Nanobody variants against a DUF4258 domain-containing protein from Alphaproteobacteria

Target sequence: MTAFRIRFTRHALDAMERRAIPAEWVEKTISAPDAIEPDPAGGGLLRAWRALPEAGGRSLRVVHRHEDPDIVVVVVTVFLDRGRESR

Starting nanobody, numbered sequentially rather than by an antibody scheme: EVQLVESGGGLVKPGGSLRLSCAASGFTLKNPLMAWFRQAPGKEREFVSAIYGDVYTGYADSVKGRFTISRDNAKNSLYLQMNSLRAEDTAVYYCARPDLDNLNSYTVPFGYWGQGTLVTVSS

Predicted structure:
């Protein structure tokens, strides 16, 4: 398969519902973030940001990890951040 | 427009090494997830390796420990260092980028591809 898959934890799905974050925004953020870095929680977790015009000037922050050997991304949680700038 | 151009393929003996390059234009290569795929004659394209920022690299089981993906942001280029090559590594190698304009729920296609570079591993 010439694509990567995204899975969502129950916690991530709950956060997306509470914050009205569609899966498309998460997919864009993971695919081409403005910034990405290791998450302080460790364990292979990453945090990716993307400024989204649809989100009123806010940036979506996606906490996720990658699983081998196929390209699978597991989304753990999401936030809408004010004032986040790309680095 | 987005363009990807692979180079560095060739004929090499088993146990040898090659370094593939992928020059990108029309976008900044460091931001999106980037991947190498390969296609052997008569087979489907298969995942080889991916790189994501400065924080993640992933490899197919068949190449772990032998191949290394890397990126040079100043040259906007992606690389694949291939060591300990085997006959089964013979394939056309492609670099690829996700297509953000063609998303499906839970699946993001690689929609931008280079023309490929042929690697032949033979005695």
């Amino acid at each position: 398969m010439t694509a990567f898959r995204i899975r969502f934890t129950r916690h991530a799905l709950d956060a997306m519902e509470r914050r009205a974050i569609p899966a498309e925004w998460v997919e864009k953020t993971i695919s081409a973030p403005d910034a990405i870095e290791p998450d302080p929680a460790g364990g292979g977790l990453l945090r990716a940001w993307r400024a989204l015009p649809e989100a009123g000037g806010r940036s979506l922050r996606v906490v996720h990890r990658h699983e081998d050997p196929d390209i699978v991304v597991v989304v753990v949680t999401v936030f809408l951040d004010r004032g986040r700038e790309s680095r | 427009e987005v363009q990807l151009v692979e180079s560095g393929g060739g004929l090499v003996k088993p146990g040898g090494s090659l370094r593939l390059s992928c020059a990108a234009s029309g976008f900044t290569l460091k931001n999106p997830l980037m991947a190498w795929f390969r296609q052997a004659p008569g087979k489907e394209r298969e995942f080889v390796s991916a790189i994501y920022g400065d924080v993640y690299t992933g490899y197919a089981d068949s190449v772990k420990g032998r191949f290394t993906i890397s990126r040079d942001n100043a040259k906007n280029s992606l690389y694949l260092q291939m060591n300990s090559l085997r006959a089964e590594d013979t394939a056309v190698y492609y670099c690829a980028r996700p297509d953000l304009d063609n998303l499906n729920s839970y699946t993001v296609p690689f929609g931008y591809w280079g023309q490929g570079t042929l690697v032949t591993v033979s005695s």

All structures and changes in binding described here were computed predictions, not laboratory measurements.

1. The substitution Y106V, in the binder's CDR3, lowered predicted affinity relative to the starting design. Tyrosine had rested against target F8 while its backbone hydrogen-bonded to target I6 and E27. Valine kept only the bond to I6, probably because its short side chain could not reach the F8 ring. The starting design remained the running best.

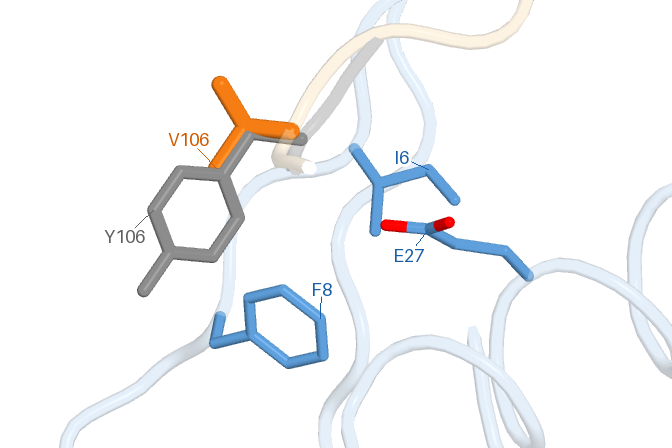
Y106V near target I6, F8 and E27, with the old side chain in gray, the new one in orange and target residues in blue. Only one of the repeated predictions is pictured each time, with dashes for its possible hydrogen bonds; a bond that most other predictions lack is treated as absent in the text.

2. With S105G, also in CDR3, the nanobody was predicted to bind far better. Serine had only grazed target E27, whereas glycine made a backbone hydrogen bond to this helix residue, perhaps because it allows a turn that other residues resist. Binder L33, F47 and A50 also gained contact with target F4, although binder P98 left F4 and binder Y106 and V108 lost contacts with E27. This mutant became the running best.

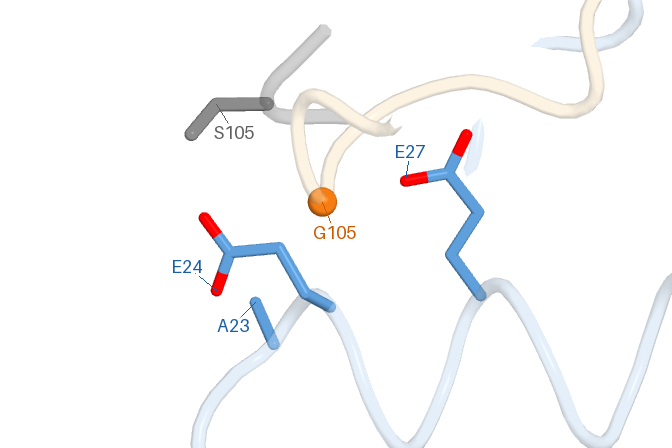
S105G with target A23, E24 and E27.

3. G105H, at the same position, was computed to be unfavorable. Histidine found no stable partner on the target, the bond to target E27 disappeared, and binder L33, F47 and A50 withdrew from target F4. Taken with serine, this suggested that the loop sat best with no side chain here, and glycine was retained.

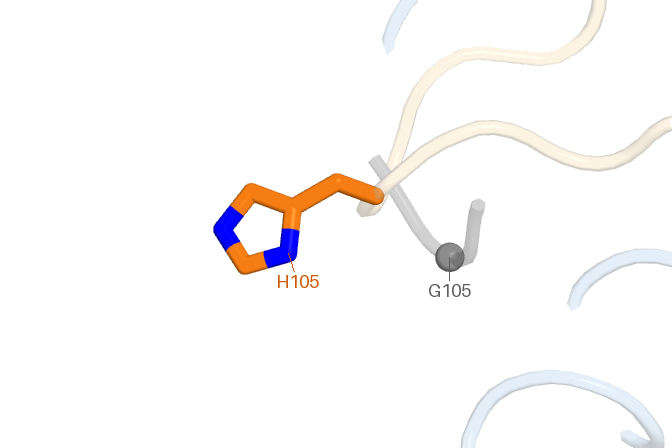
G105H, with the old binder overlaid on the new pose and no target residue near enough to draw.

4. The CDR3 mutant L100Y was far inferior by the score. Leucine had contacted target A32, and tyrosine touched both S31 and A32. However, binder N104 lost its backbone hydrogen bond to target E27, and binder F47 and A50 lost target F4. The larger ring may have gained its local contact by shifting the binder out of position.

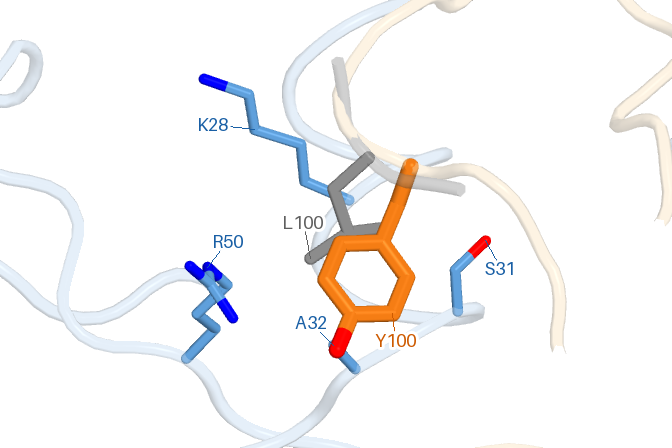
L100Y with target K28, S31, A32 and R50.

5. Predicted affinity was much lower for L33F, in CDR1. Leucine had lain against target F4 and H66, with a backbone hydrogen bond to target S31. Phenylalanine kept all of these and reached target I71, but binder F47 and A50 lost F4 and binder R45 lost target T2. The ring plausibly crowded a hydrophobic patch that several binder side chains had to share.

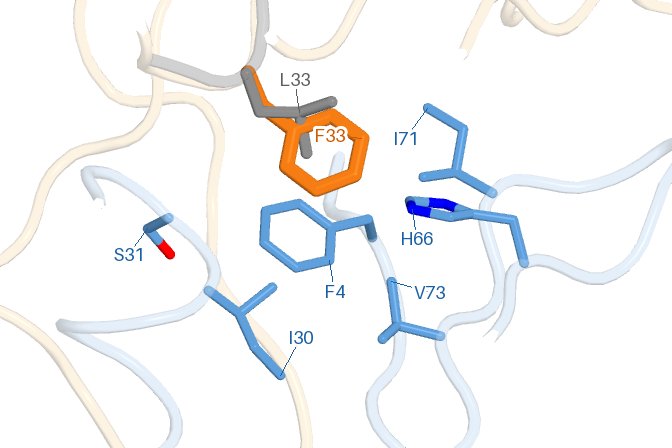
L33F among target F4, S31, H66 and I71.

6. L103R, in CDR3, was predicted to bind worse. Leucine had lain across E24, E27 and K28 of the target helix. Arginine formed salt bridges with both glutamates but left K28, and binder L33 lost its backbone bond to target S31. Salt bridges on an exposed surface often repay little of the cost of shedding water, so covering the nonpolar stems of these charged residues may have been worth more.

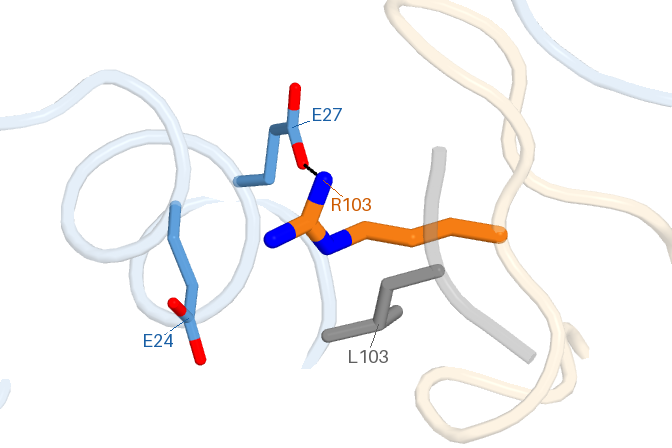
L103R beside target E24 and E27, with the old binder overlaid on the new pose.

7. The CDR3 substitution P98G was computed to be strongly unfavorable. Proline had pressed against target S31, while glycine made no lasting contact. Binder R45 and F47 also lost target T2 and F4, respectively. Proline's ring restricts the backbone, so its removal may have loosened the base of the loop as well as deleting a contact.

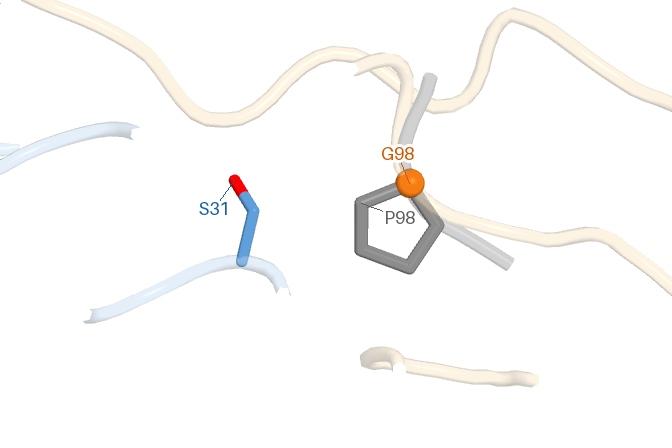
P98G beside target S31.

8. For P32V, in CDR1, predicted affinity was higher. Proline had sat against target A32, whereas valine only brushed S31 and A32. Neighboring binder N31 gained contact with target P33, while binder V108 and F110 lost packing against target F4 and T2, respectively. These contacts did not readily explain the gain. P32V joined S105G in the running best.

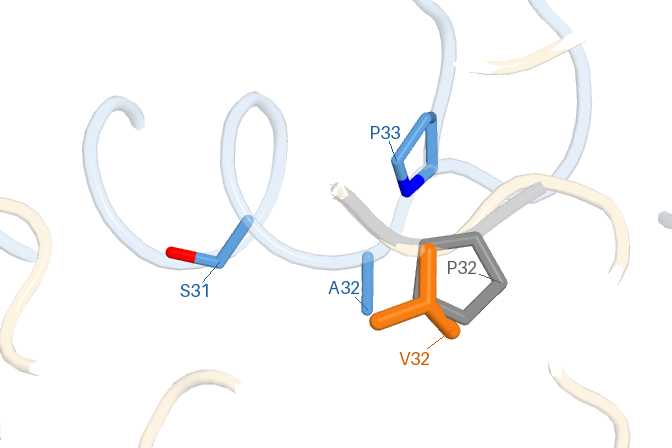
P32V with target S31, A32 and P33.

9. The CDR1 mutant L33N was predicted to bind much worse. Asparagine preserved the backbone bond to target S31 and settled against that residue, but gave up leucine's contacts with target F4 and H66. Since the two side chains are similar in size, the likely problem was a polar amide in a place suited to hydrocarbon.

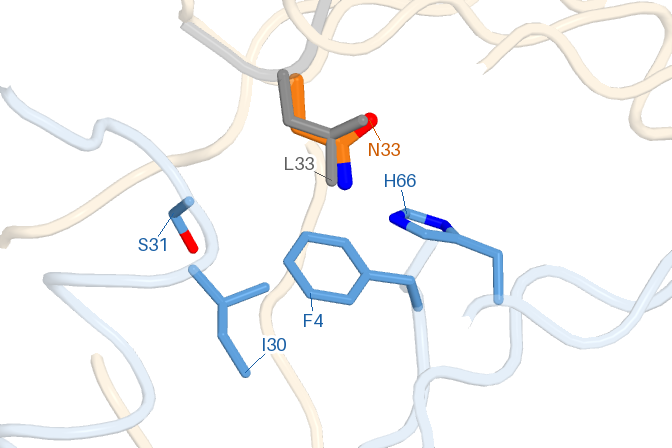
L33N among target F4, I30, S31 and H66.

10. T107Y, in CDR3, left predicted affinity essentially unchanged. Threonine had only skimmed the target strand from A3 to I6 and nearby E27. Tyrosine lay against target A3 and R5, and binder N104 gained a hydrogen bond to target E27. The added contacts brought no evident benefit, and the running best kept threonine.

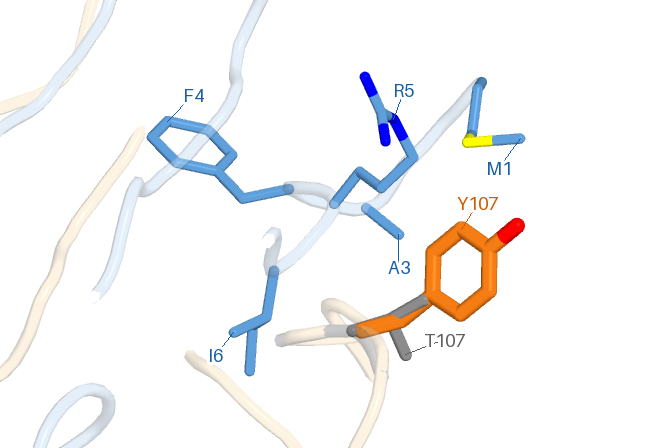
T107Y along target A3, F4, R5 and I6.

11. V108Y, one residue further along CDR3, was far inferior by the score. Valine had paired its backbone with target F4 and fitted its side chain against target I6 and S31. The mutant could not be placed reliably on the target, so its contacts were unknown. One reasonable inference was that tyrosine was too large for the space between strand and helix.

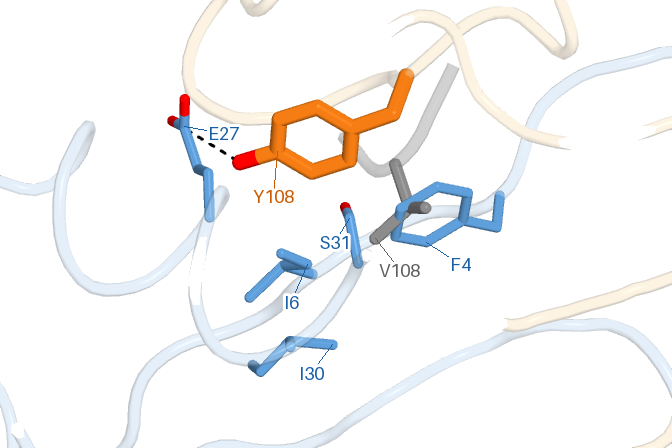
V108Y with target F4, I6, E27, I30 and S31.

12. In CDR2, Y56L was computed to be unfavorable. Tyrosine had contacted target H66 and D68 and hydrogen-bonded to D68, whereas leucine retained only H66. Binder D61 also lost target P69, in the same loop as D68. Leucine has neither the reach nor the hydroxyl of tyrosine, which probably accounted for the difference.

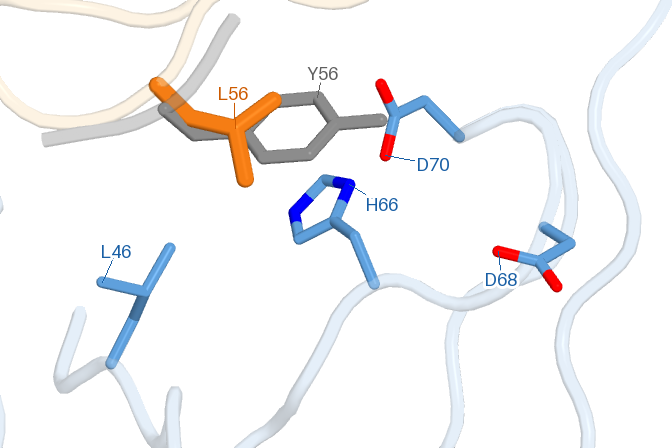
Y56L with target L46, H66, D68 and D70.

13. Predicted affinity was far lower with P98V, in CDR3. Valine touched target S31 as proline had, although binder N31 lost target P33 and binder L33 lost target H66. Glycine had dropped the S31 contact and valine had kept it, yet both fared poorly, which pointed to proline's control of loop shape as the important property.

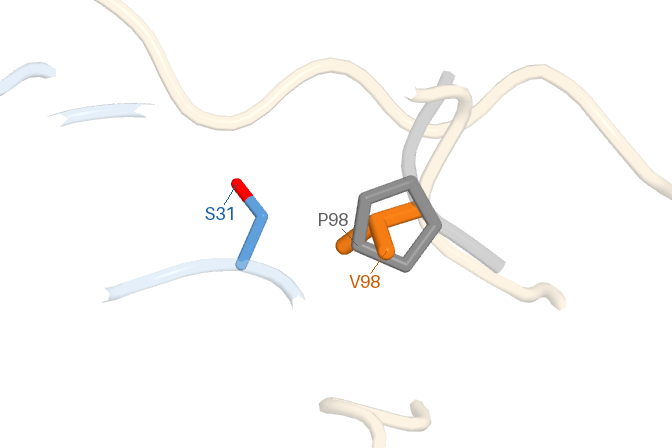
P98V beside target S31.

14. The CDR1 substitution L33V was computed to be highly unfavorable. Valine kept target F4 and the backbone bond to target S31, but its side chain leaned toward S31 and no longer reached target H66. Binder F47 lost F4, as it had with phenylalanine and asparagine here. Hydrophobicity alone therefore seemed insufficient, and the site appeared to need leucine's length and branching.

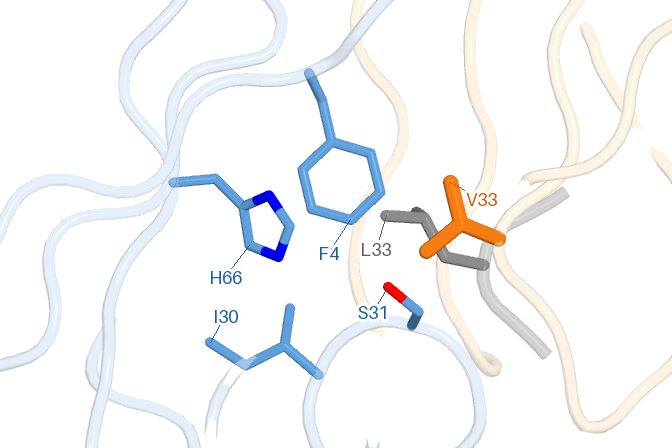
L33V among target F4, I30, S31 and H66.

15. The CDR3 mutant P109Y was predicted to bind about as well as the running best. Both side chains made only glancing contact with target T2, A3 and E27. Elsewhere, binder F110 regained packing against target T2, while binder Y56 lost its hydrogen bond to target D68. The side chain at 109 seemed to matter little, and proline stayed.

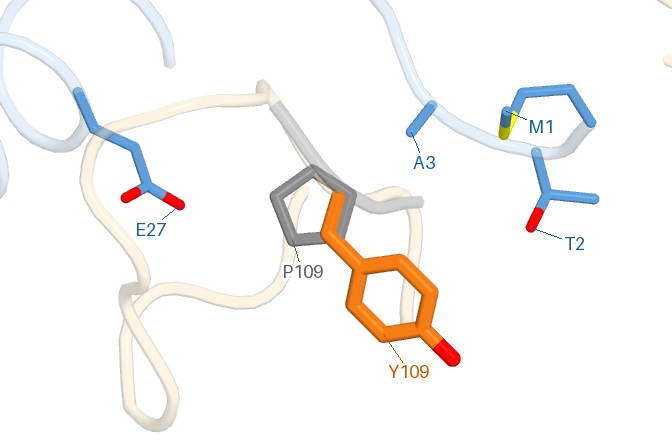
P109Y near target M1, T2, A3 and E27.

16. N31I, in CDR1, was inferior by the score. Asparagine had touched target P33 and hydrogen-bonded to the backbone of target D34. Isoleucine merely rested against D34, and binder L100 lost target A32. A hydrocarbon side chain cannot satisfy a polar backbone group, so the missing hydrogen bond was a likely cause.

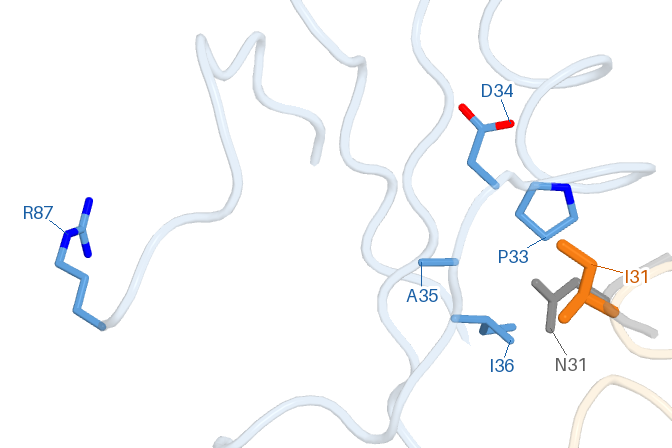
N31I with target P33, D34, A35 and I36.

17. With Y52G, in CDR2, the nanobody was predicted to bind better. Tyrosine had hydrogen-bonded to the backbone of target I30 and contacted target I30, P33, I36, L46, H64 and H66. Glycine held none of these, and the only gain was binder V108 packing against target F4 again. The contacts did not account for the outcome, though the ring may have imposed some strain on the fit. This mutant became the running best.

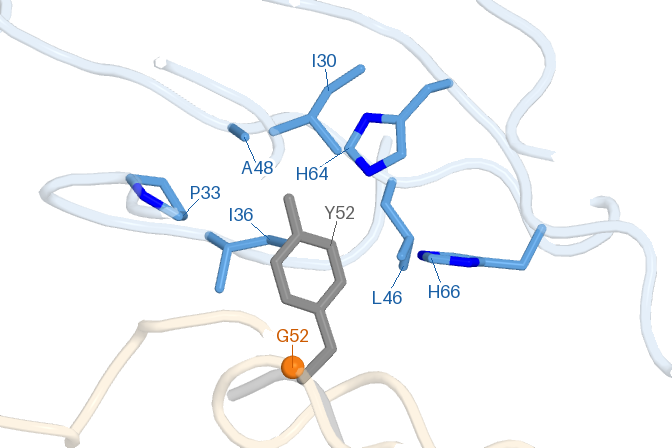
Y52G with target I30, P33, I36, L46, H64 and H66.

18. L103R, now made in a binder that also carried P32V and Y52G, gave much lower predicted affinity. Arginine again formed salt bridges with target E24 and E27 and gave up leucine's contact with target K28. Binder F47 and A50 lost target F4. In both backgrounds, then, complementary charge appeared to be a poor exchange for leucine's fit along the helix.

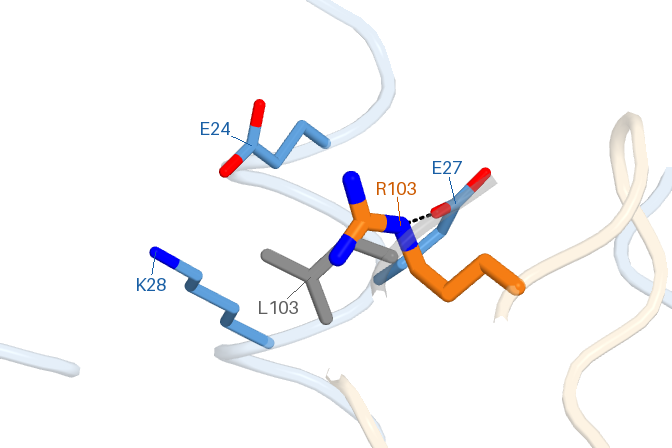
L103R with target E24, E27 and K28.

The best design overall carried P32V, Y52G and S105G. It was predicted to bind far better than the starting nanobody, and its interface was modelled with confidence.

Final sequence: EVQLVESGGGLVKPGGSLRLSCAASGFTLKNVLMAWFRQAPGKEREFVSAIGGDVYTGYADSVKGRFTISRDNAKNSLYLQMNSLRAEDTAVYYCARPDLDNLNGYTVPFGYWGQGTLVTVSS

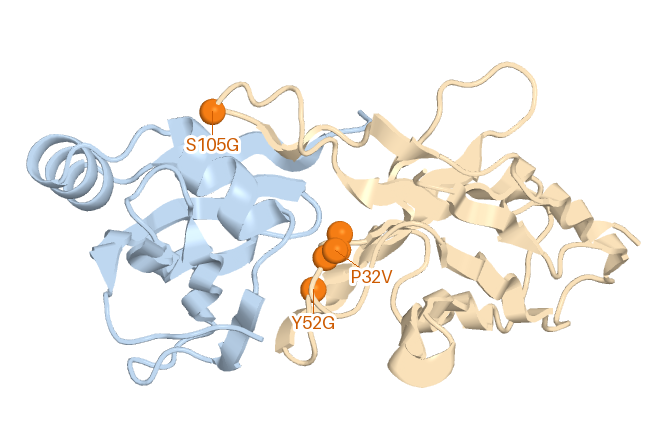
The whole final complex, with the target in pale blue, the binder in pale orange and side chains that differ from the start as orange spheres.

Against this target, the predictions favored a CDR3 whose backbone paired with the target's N-terminal segment, with binder Y106, V108 and F110 hydrogen-bonded to target I6, F4 and T2, respectively. In that binder loop they preferred tyrosine to valine at 106, a compact valine at 108, proline at 98, leucines at 100 and 103, and glycine at 105 beside target E27. Target F4 was the hydrophobic center, surrounded by binder L33, F47, A50, Y56, V108 and F110. Around it, the predictions favored hydrogen-bonding side chains at binder N31 and Y56, facing target D34 and D68, along with valine over proline at binder position 32 and glycine over tyrosine at 52.

Binder positions 107 and 109 accepted tyrosine without computed benefit. The predictions disfavored a larger, smaller or polar replacement for binder L33, aromatic bulk at 100 or 108, arginine at 103, serine or histidine at 105, and loss of the proline at 98. Added contacts were a poor guide to predicted affinity, especially when they came at the expense of the shared packing around target F4.